# Nanobody variants against a bacterial DUF2249 domain-containing protein

The target is a bacterial DUF2249 domain-containing protein.

Target sequence: MSSNPNASNNEPTPVDLRPLAPPQRHATVFAALDALETGGTFVLINDHAPLPLLRRIEETWPDAFRIEFLRDGPEVWQVAIERTA

Starting nanobody, numbered sequentially rather than by an antibody scheme: DVQLVESGGGLVQPGGSLRLSCAASGFTASLLELSWFRQAPGKEREFIGAILWSDGSTYYAVSEKGRFTISRDNSKNTLYLQMNSLRPEDTAVYYCAAIPLRQRGGRRSAYFYWGQGTLVTVSS

The two are predicted to dock like this:
Amino acid sequence: MSSNPNASNNEPTPVDLRPLAPPQRHATVFAALDALETGGTFVLINDHAPLPLLRRIEETWPDAFRIEFLRDGPEVWQVAIERTA
Amino acid sequence: DVQLVESGGGLVQPGGSLRLSCAASGFTASLLELSWFRQAPGKEREFIGAILWSDGSTYYAVSEKGRFTISRDNSKNTLYLQMNSLRPEDTAVYYCAAIPLRQRGGRRSAYFYWGQGTLVTVSS
Repeated sequence: MSSNPNASNNEPTPVDLRPLAPPQRHATVFAALDALETGGTFVLINDHAPLPLLRRIEETWPDAFRIEFLRDGPEVWQVAIERTA
Repeated sequence: DVQLVESGGGLVQPGGSLRLSCAASGFTASLLELSWFRQAPGKEREFIGAILWSDGSTYYAVSEKGRFTISRDNSKNTLYLQMNSLRPEDTAVYYCAAIPLRQRGGRRSAYFYWGQGTLVTVSS
């Protein structure tokens, strides 16, 4: 039984970052997060845990996003980033 | 609960060196990254550099000019910042930060945890 109705009915289409070069990955995610409304979620797919990206998000928008690892490797990472403020 | 305790701050003359420590404890989940930031009076918090816990690799802010070195002691979960050739503009509160990954109710969440800071004053 799902405890999160938004997770079952309102999941955004993941954006696959793996074909992109690293600077383009960061630019793509930042543009999407900047445009995201409170309560909205962006989902990415990556070939490793995106730790530099997570650091830059916290630097840019302190305490504004919730991060959830939907897939945690070892080959594919899928990360949901929800705007909470 | 995660605790980050910075130490080693103090007064130093220009051109001097300091080594800061950050003791990390309370991690029952995976630790992804430890990092250093600083905040000078009236300025925004500034990233210095970080270490990835899984493989020990380091990376630094683009503005870092090679005077600072980050290292760790895995046996004590301790992060270090070696600061050399200090200048008055390096005066700031220095913060340690961590990105733990926690599992709760089938969810794996990451968040940023901050230490309380240690003051470094570079002055004659």

All structures and effects on binding described here are computed, not measured.

## A110V

Binder A110, in the CDR3 loop, forms a backbone hydrogen bond with target I67 and rests against target I67 and F69. With valine here, the design is expected to be a much stronger binder, and A110V becomes the current lead.

V110 keeps the same partners and the hydrogen bond, while nearby binder F112 trades its contact with target R55 for one with I67. The branched valine probably fills the space beside these hydrophobic residues better than alanine's methyl group does.

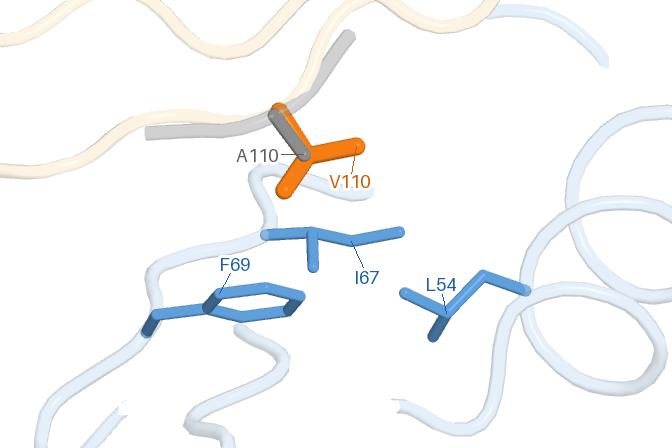
A110V with target L54, I67 and F69, showing the old side chain in gray, the new one in orange and target residues in blue. Only one of the repeated predictions is pictured each time, with dashes for its possible hydrogen bonds; the text goes by what most predictions agree on, which may be fewer bonds.

## R107K

Binder R107, in CDR3, forms a salt bridge with target E68 but also lies near the positive charge of target R66. Changing it to lysine is predicted to be harmless, with no gain, so the current lead stays.

K107 still touches E68, but both the salt bridge and the close approach to R66 disappear. Losing an attraction and a repulsion together may leave the balance unchanged.

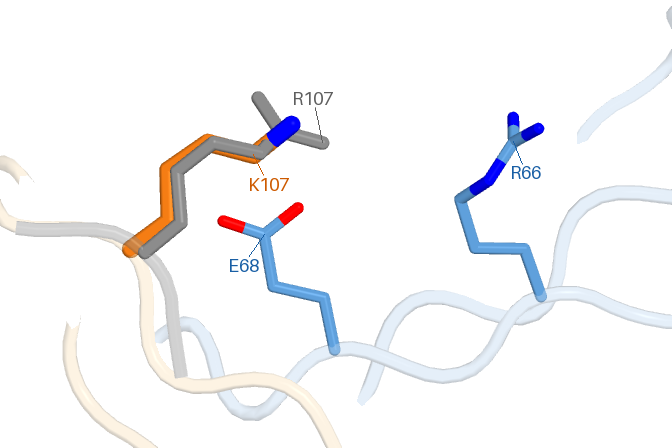
R107K beside target R66 and E68.

## R108L and F112E

This variant edits two CDR3 residues. Binder R108 hydrogen-bonds to the backbone of target F69 and L70, lies against F69 and forms a salt bridge with D72. Binder F112 contacts target L54, E58 and I67. The pair ranks far worse than the current lead and is dropped.

The variant cannot be placed reliably on the target, so its contacts are unknown. Leucine cannot form a salt bridge, and glutamate puts a charge where an aromatic ring was. Either could be responsible.

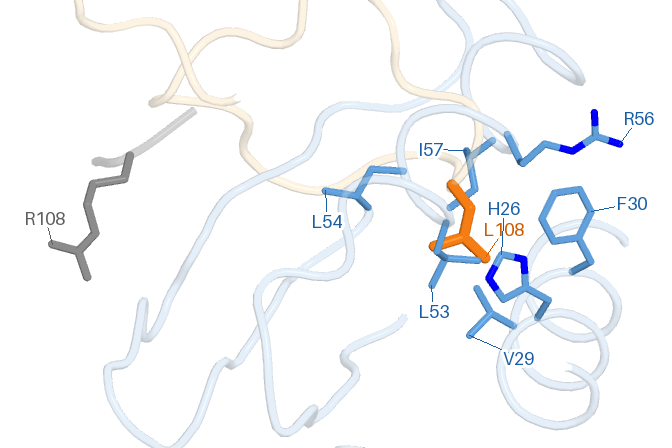
R108L, with the variant laid onto the earlier design's pose and target residues including H26, F30, L53 and I57 drawn.

## F112E

Here glutamate replaces binder F112, the ring against target L54, E58 and I67, with no other edit. The modelled interaction gets much weaker, and the current lead keeps F112.

Again no dependable complex emerges. F112E is thus enough to cause a large loss, which leaves the effect of R108L unknown. A carboxylate is probably a poor partner for L54 and I67, and E58 may repel it.

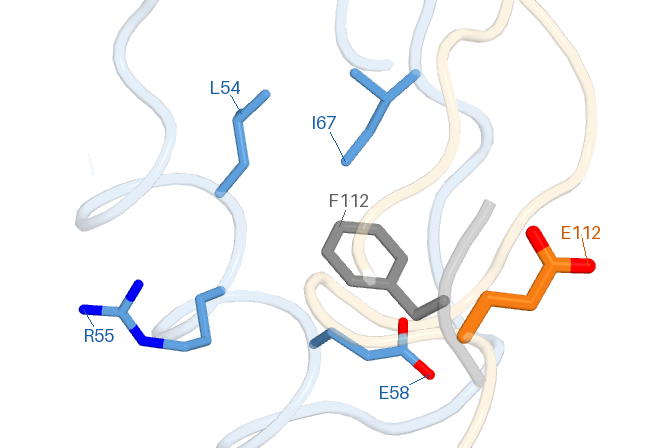
F112E superimposed on the earlier design's pose, with target L54, R55, E58 and I67.

## S30G

Binder S30, in CDR1, has no steady contact with the target. Replacing it with glycine is predicted to be very harmful, and the edit is not kept.

The binding orientation becomes uncertain, and contacts do not explain why. One possibility is that glycine's flexibility loosens the loop carrying binder L32, which touches target L51 and F69.

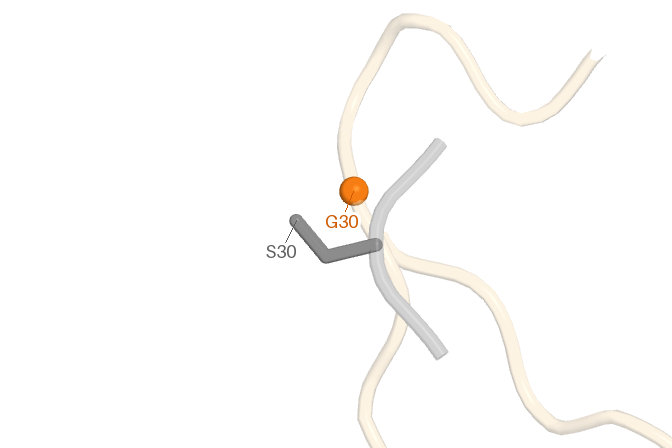
S30G, with no target residue close enough to draw.

## R102L

Binder R102 lies in CDR3 but does not consistently reach the target. The leucine variant ranks about level with the current lead and is not carried forward.

L102 does not engage the target either, although binder V110 picks up a contact with target L54. The position probably tolerates losing its charge because it has no partner across the interface.

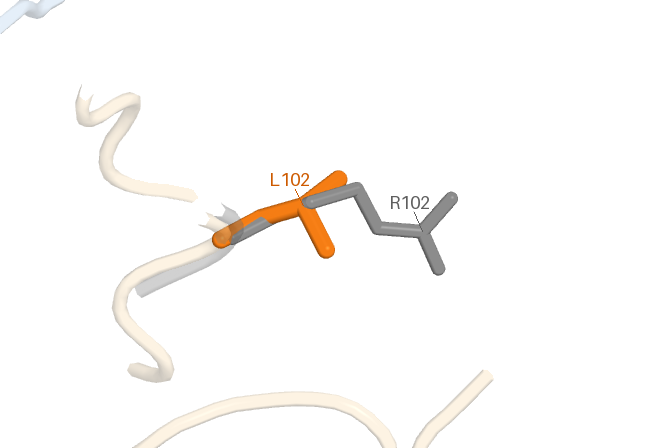
R102L, with no target residue within drawing range.

## S54K and R107K

Lysine replaces both binder S54, a CDR2 residue with no lasting target contact, and binder R107, the salt-bridge partner of target E68. The modelled interaction is essentially unchanged, and the current lead stands.

Binder K54 finds no partner, and K107 touches E68 without a salt bridge, as it does alone. Binder position 54 seems far enough from the target to accept a long, charged side chain.

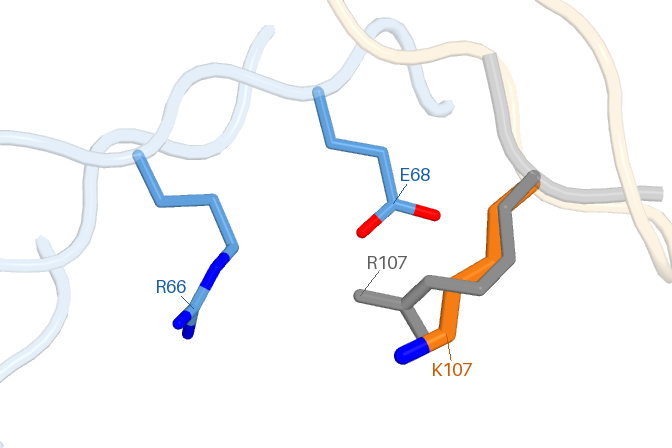
The R107K edit of this pair, with target R66 and E68.

## Y59E and F112W

Binder Y59, in CDR2, lies against target P52 and hydrogen-bonds to R55, while binder F112 meets target L54, E58 and I67. Changing them to glutamate and tryptophan, respectively, is expected to hurt greatly, and neither edit is kept.

There is no trustworthy structure from which to read new contacts. Glutamate could in principle pair with R55, but it gives up the ring that covers P52. Tryptophan may be too bulky for the space F112 occupies. This variant cannot separate the two effects.

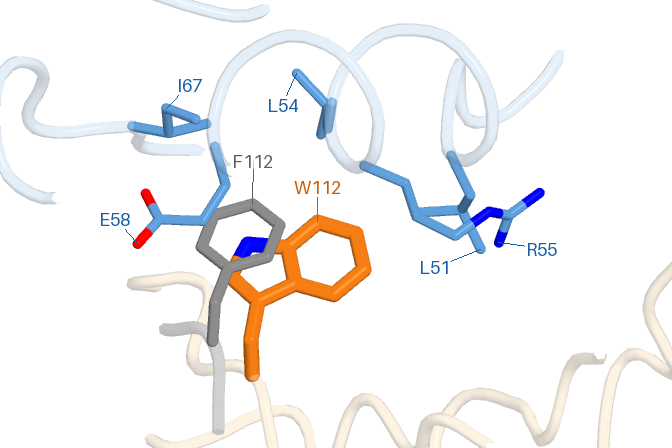
F112W among target L51, L54, R55, E58 and I67.

## R102L and R107K

This variant combines two CDR3 edits, at binder R102, which has no regular target partner, and binder R107, which pairs with target E68 near R66. Together they are predicted to be harmless but no improvement, so the current lead is retained.

L102 stays clear of the target, and K107 touches E68. Around target R55, binder F112 gains a contact, while the salt bridge from binder E33 and the hydrogen bond from binder Y59 are lost. These polar links may contribute little, or the new contact may offset their loss.

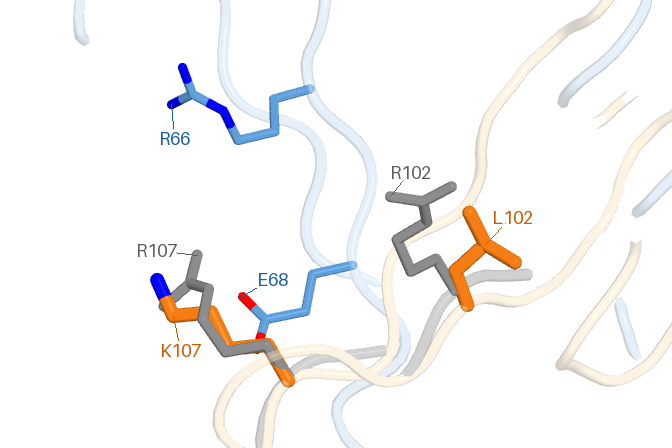
R107K and R102L, with target R66 and E68.

## L101H and S109D

In CDR3, binder L101 leans on target F69, and binder S109 only grazes target I67 and E68. With histidine at 101 and aspartate at 109, the design is expected to be a far weaker binder and is set aside.

Its position on the target is unresolved. Histidine is more polar than leucine and may suit F69 less well, while aspartate would bring a negative charge near E68. The loss could come from either or both.

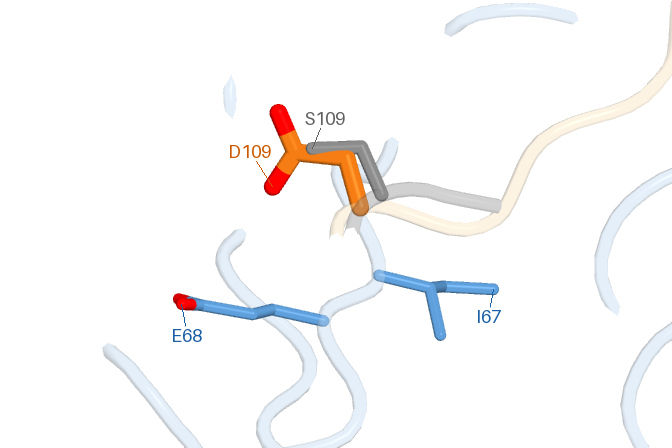
S109D next to target I67 and E68.

## S35L

Binder S35, at the end of CDR1, makes no persistent contact with the target. The leucine variant ranks far worse, so serine stays.

No reliable binding mode is predicted, and no lost contact at this position explains the result. A larger side chain here might crowd the neighboring binder residues that face target R55.

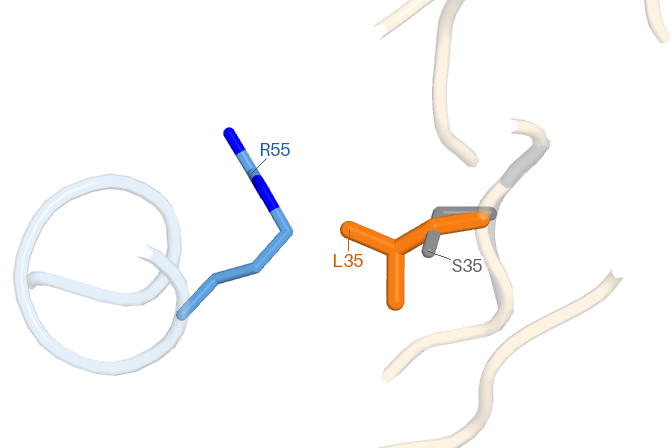
S35L laid onto the earlier design's pose, with target R55.

## P100A and R107K

Alanine replaces binder P100, a CDR3 residue without a steady target contact, and lysine replaces binder R107, which sits by target E68 and R66. The modelled interaction gets much stronger. Both edits join A110V in the current lead.

A100 does not engage the target itself, but neighboring binder I99 gains a contact with target R55, while binder E33 loses its salt bridge to that residue. K107 again touches E68 without a salt bridge. Since R107K alone changes little, the gain probably depends on P100A, though the two could cooperate. Proline restricts the backbone, and removing it may let CDR3 settle more closely against the target.

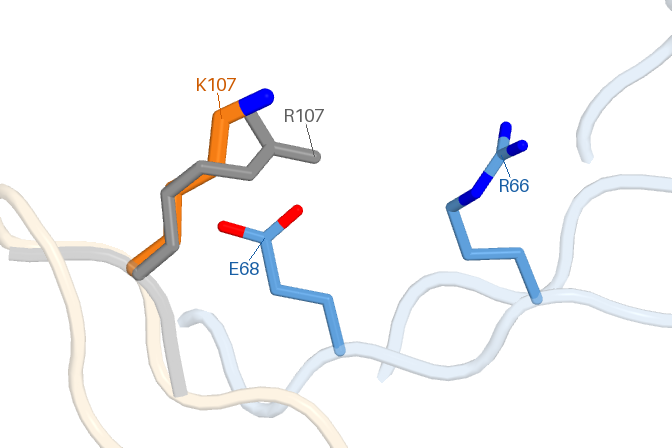
R107K in the variant that also carries P100A, with target R66 and E68.

## I99L and R108W

In the current lead's CDR3, I99 touches target L51 and R55. Binder R108 bonds to the backbone of target F69 and L70 and pairs with D72. Leucine at 99 with tryptophan at 108 is predicted to be very harmful, and both edits are discarded.

The predicted complex is too uncertain to show new contacts. Tryptophan cannot supply the charge that complements D72, and leucine branches differently from isoleucine, which could alter the fit against the target helix. Neither edit can be singled out.

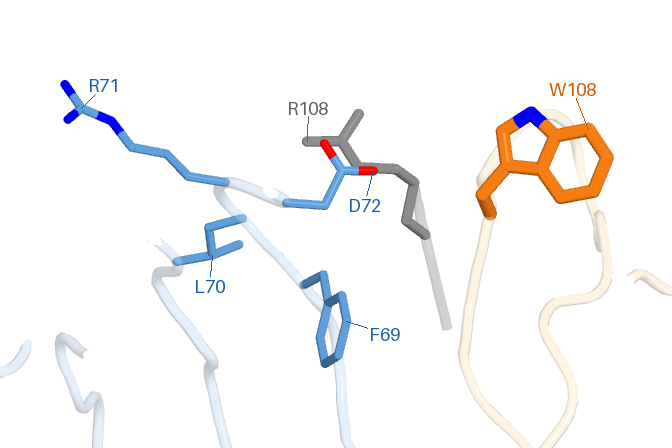
R108W overlaid on the earlier design's pose, with target F69, L70, R71 and D72.

## F112N

Asparagine, small and polar but uncharged, replaces the ring of binder F112 beside target L54, E58 and I67. The edit is expected to hurt considerably and is not adopted.

N112 touches only E58, and a new contact between binder Y59 and target R55 does not make up the difference. Taken with F112E, this suggests that the shared problem is lost hydrophobic contact with L54 and I67, since a large drop occurs even without a negative charge.

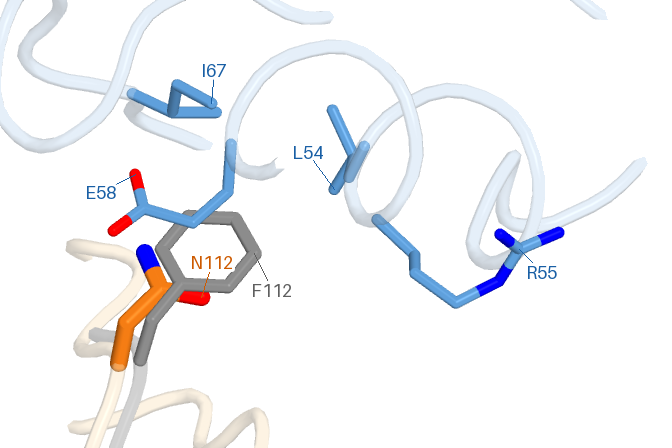
F112N with target L54, R55, E58 and I67.

## L32F

Binder L32, in CDR1, nestles against target L51 and F69. The phenylalanine variant ranks far worse than the current lead, which keeps leucine.

F32 touches the same residues, so the contacts alone do not explain the drop. A flat, rigid ring may fit this spot less well than a smaller branched chain, even though both are hydrophobic.

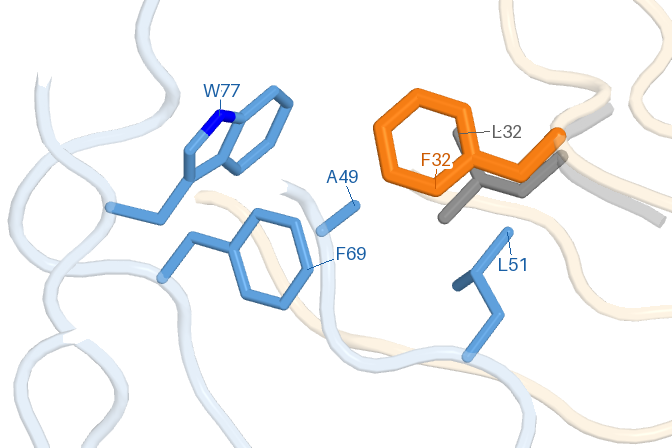
L32F with target A49, L51, F69 and W77.

## L32W

Tryptophan now takes the place of binder L32 against target L51 and F69. This design is expected to be a much weaker binder, and leucine is again retained.

W32 keeps both partners, and binder E33 regains its salt bridge with target R55. With both aromatic replacements faring poorly, the likeliest reading is that size and shape matter here, and that extra hydrophobic surface cannot compensate for a poorer fit.

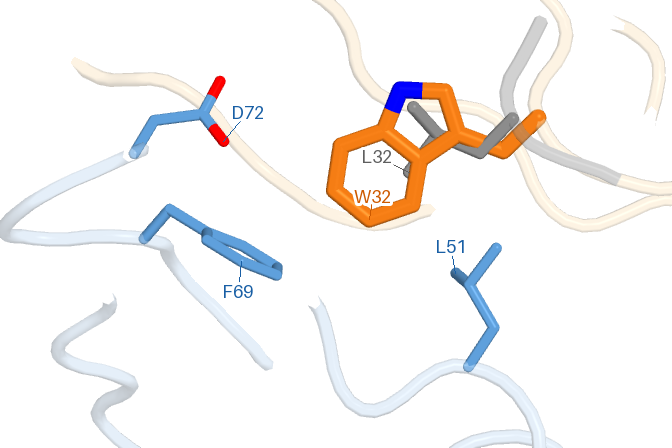
L32W with target L51, F69 and D72.

## I99F and K107R

Phenylalanine replaces binder I99, which contacts target L51 and R55, and binder K107, next to target E68, reverts to arginine. The modelled interaction gets weaker, and the current lead is unchanged.

F99 keeps the old contacts and also reaches target L54, but binder F112 loses touch with target L54 and I67. R107 recovers its salt bridge with E68, along with its closeness to target R66. Arginine and lysine rank alike at 107 in earlier variants, so I99F is the likelier cause, although it is not tested alone. Its ring may push F112 away from its hydrophobic partners.

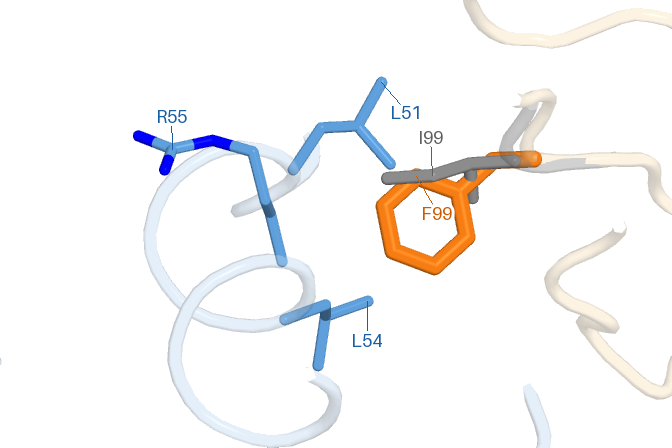
I99F with target L51, L54 and R55.

## The final design: A110V, P100A and R107K

The best design overall carries these three edits and ranks far better than the start in the predictions.

Final sequence: DVQLVESGGGLVQPGGSLRLSCAASGFTASLLELSWFRQAPGKEREFIGAILWSDGSTYYAVSEKGRFTISRDNSKNTLYLQMNSLRPEDTAVYYCAAIALRQRGGKRSVYFYWGQGTLVTVSS

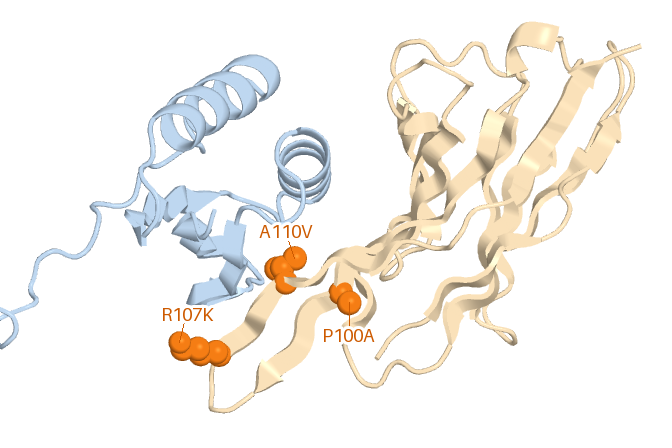
The whole final complex, with the target in pale blue, the binder in pale orange and the side chains that differ from the start as orange spheres.

## What this target wants from a binder

The predictions favor closely fitted hydrophobic side chains over the patch formed by target L51 and L54, on a helix, and I67 and F69, on a strand. On the binder, that means valine rather than alanine at 110, phenylalanine rather than a polar or acidic residue at 112, and leucine rather than an aromatic at 32. Binder I99 and L101 complete this surface, though the evidence for keeping them comes only from paired edits.

Around that patch, the favored design joins the target strand through backbone hydrogen bonds from binder R108 and V110, with R108 also pairing with target D72. Binder Y59 and the framework aromatics F37 and F47 meet the helix around target R55. These aromatics and R108 are sensible to retain, although their individual contributions are not isolated. Binder position 107 accepts lysine or arginine, and binder positions 54 and 102 tolerate the edits tried.

Residues without steady target contacts matter too. The predictions favor alanine over proline at binder position 100, at least alongside K107, and disfavor glycine at 30 and leucine at 35. Overall, they favor filling the hydrophobic patch without crowding it or adding polar groups to it, while preserving the residues that appear to support the binding loops.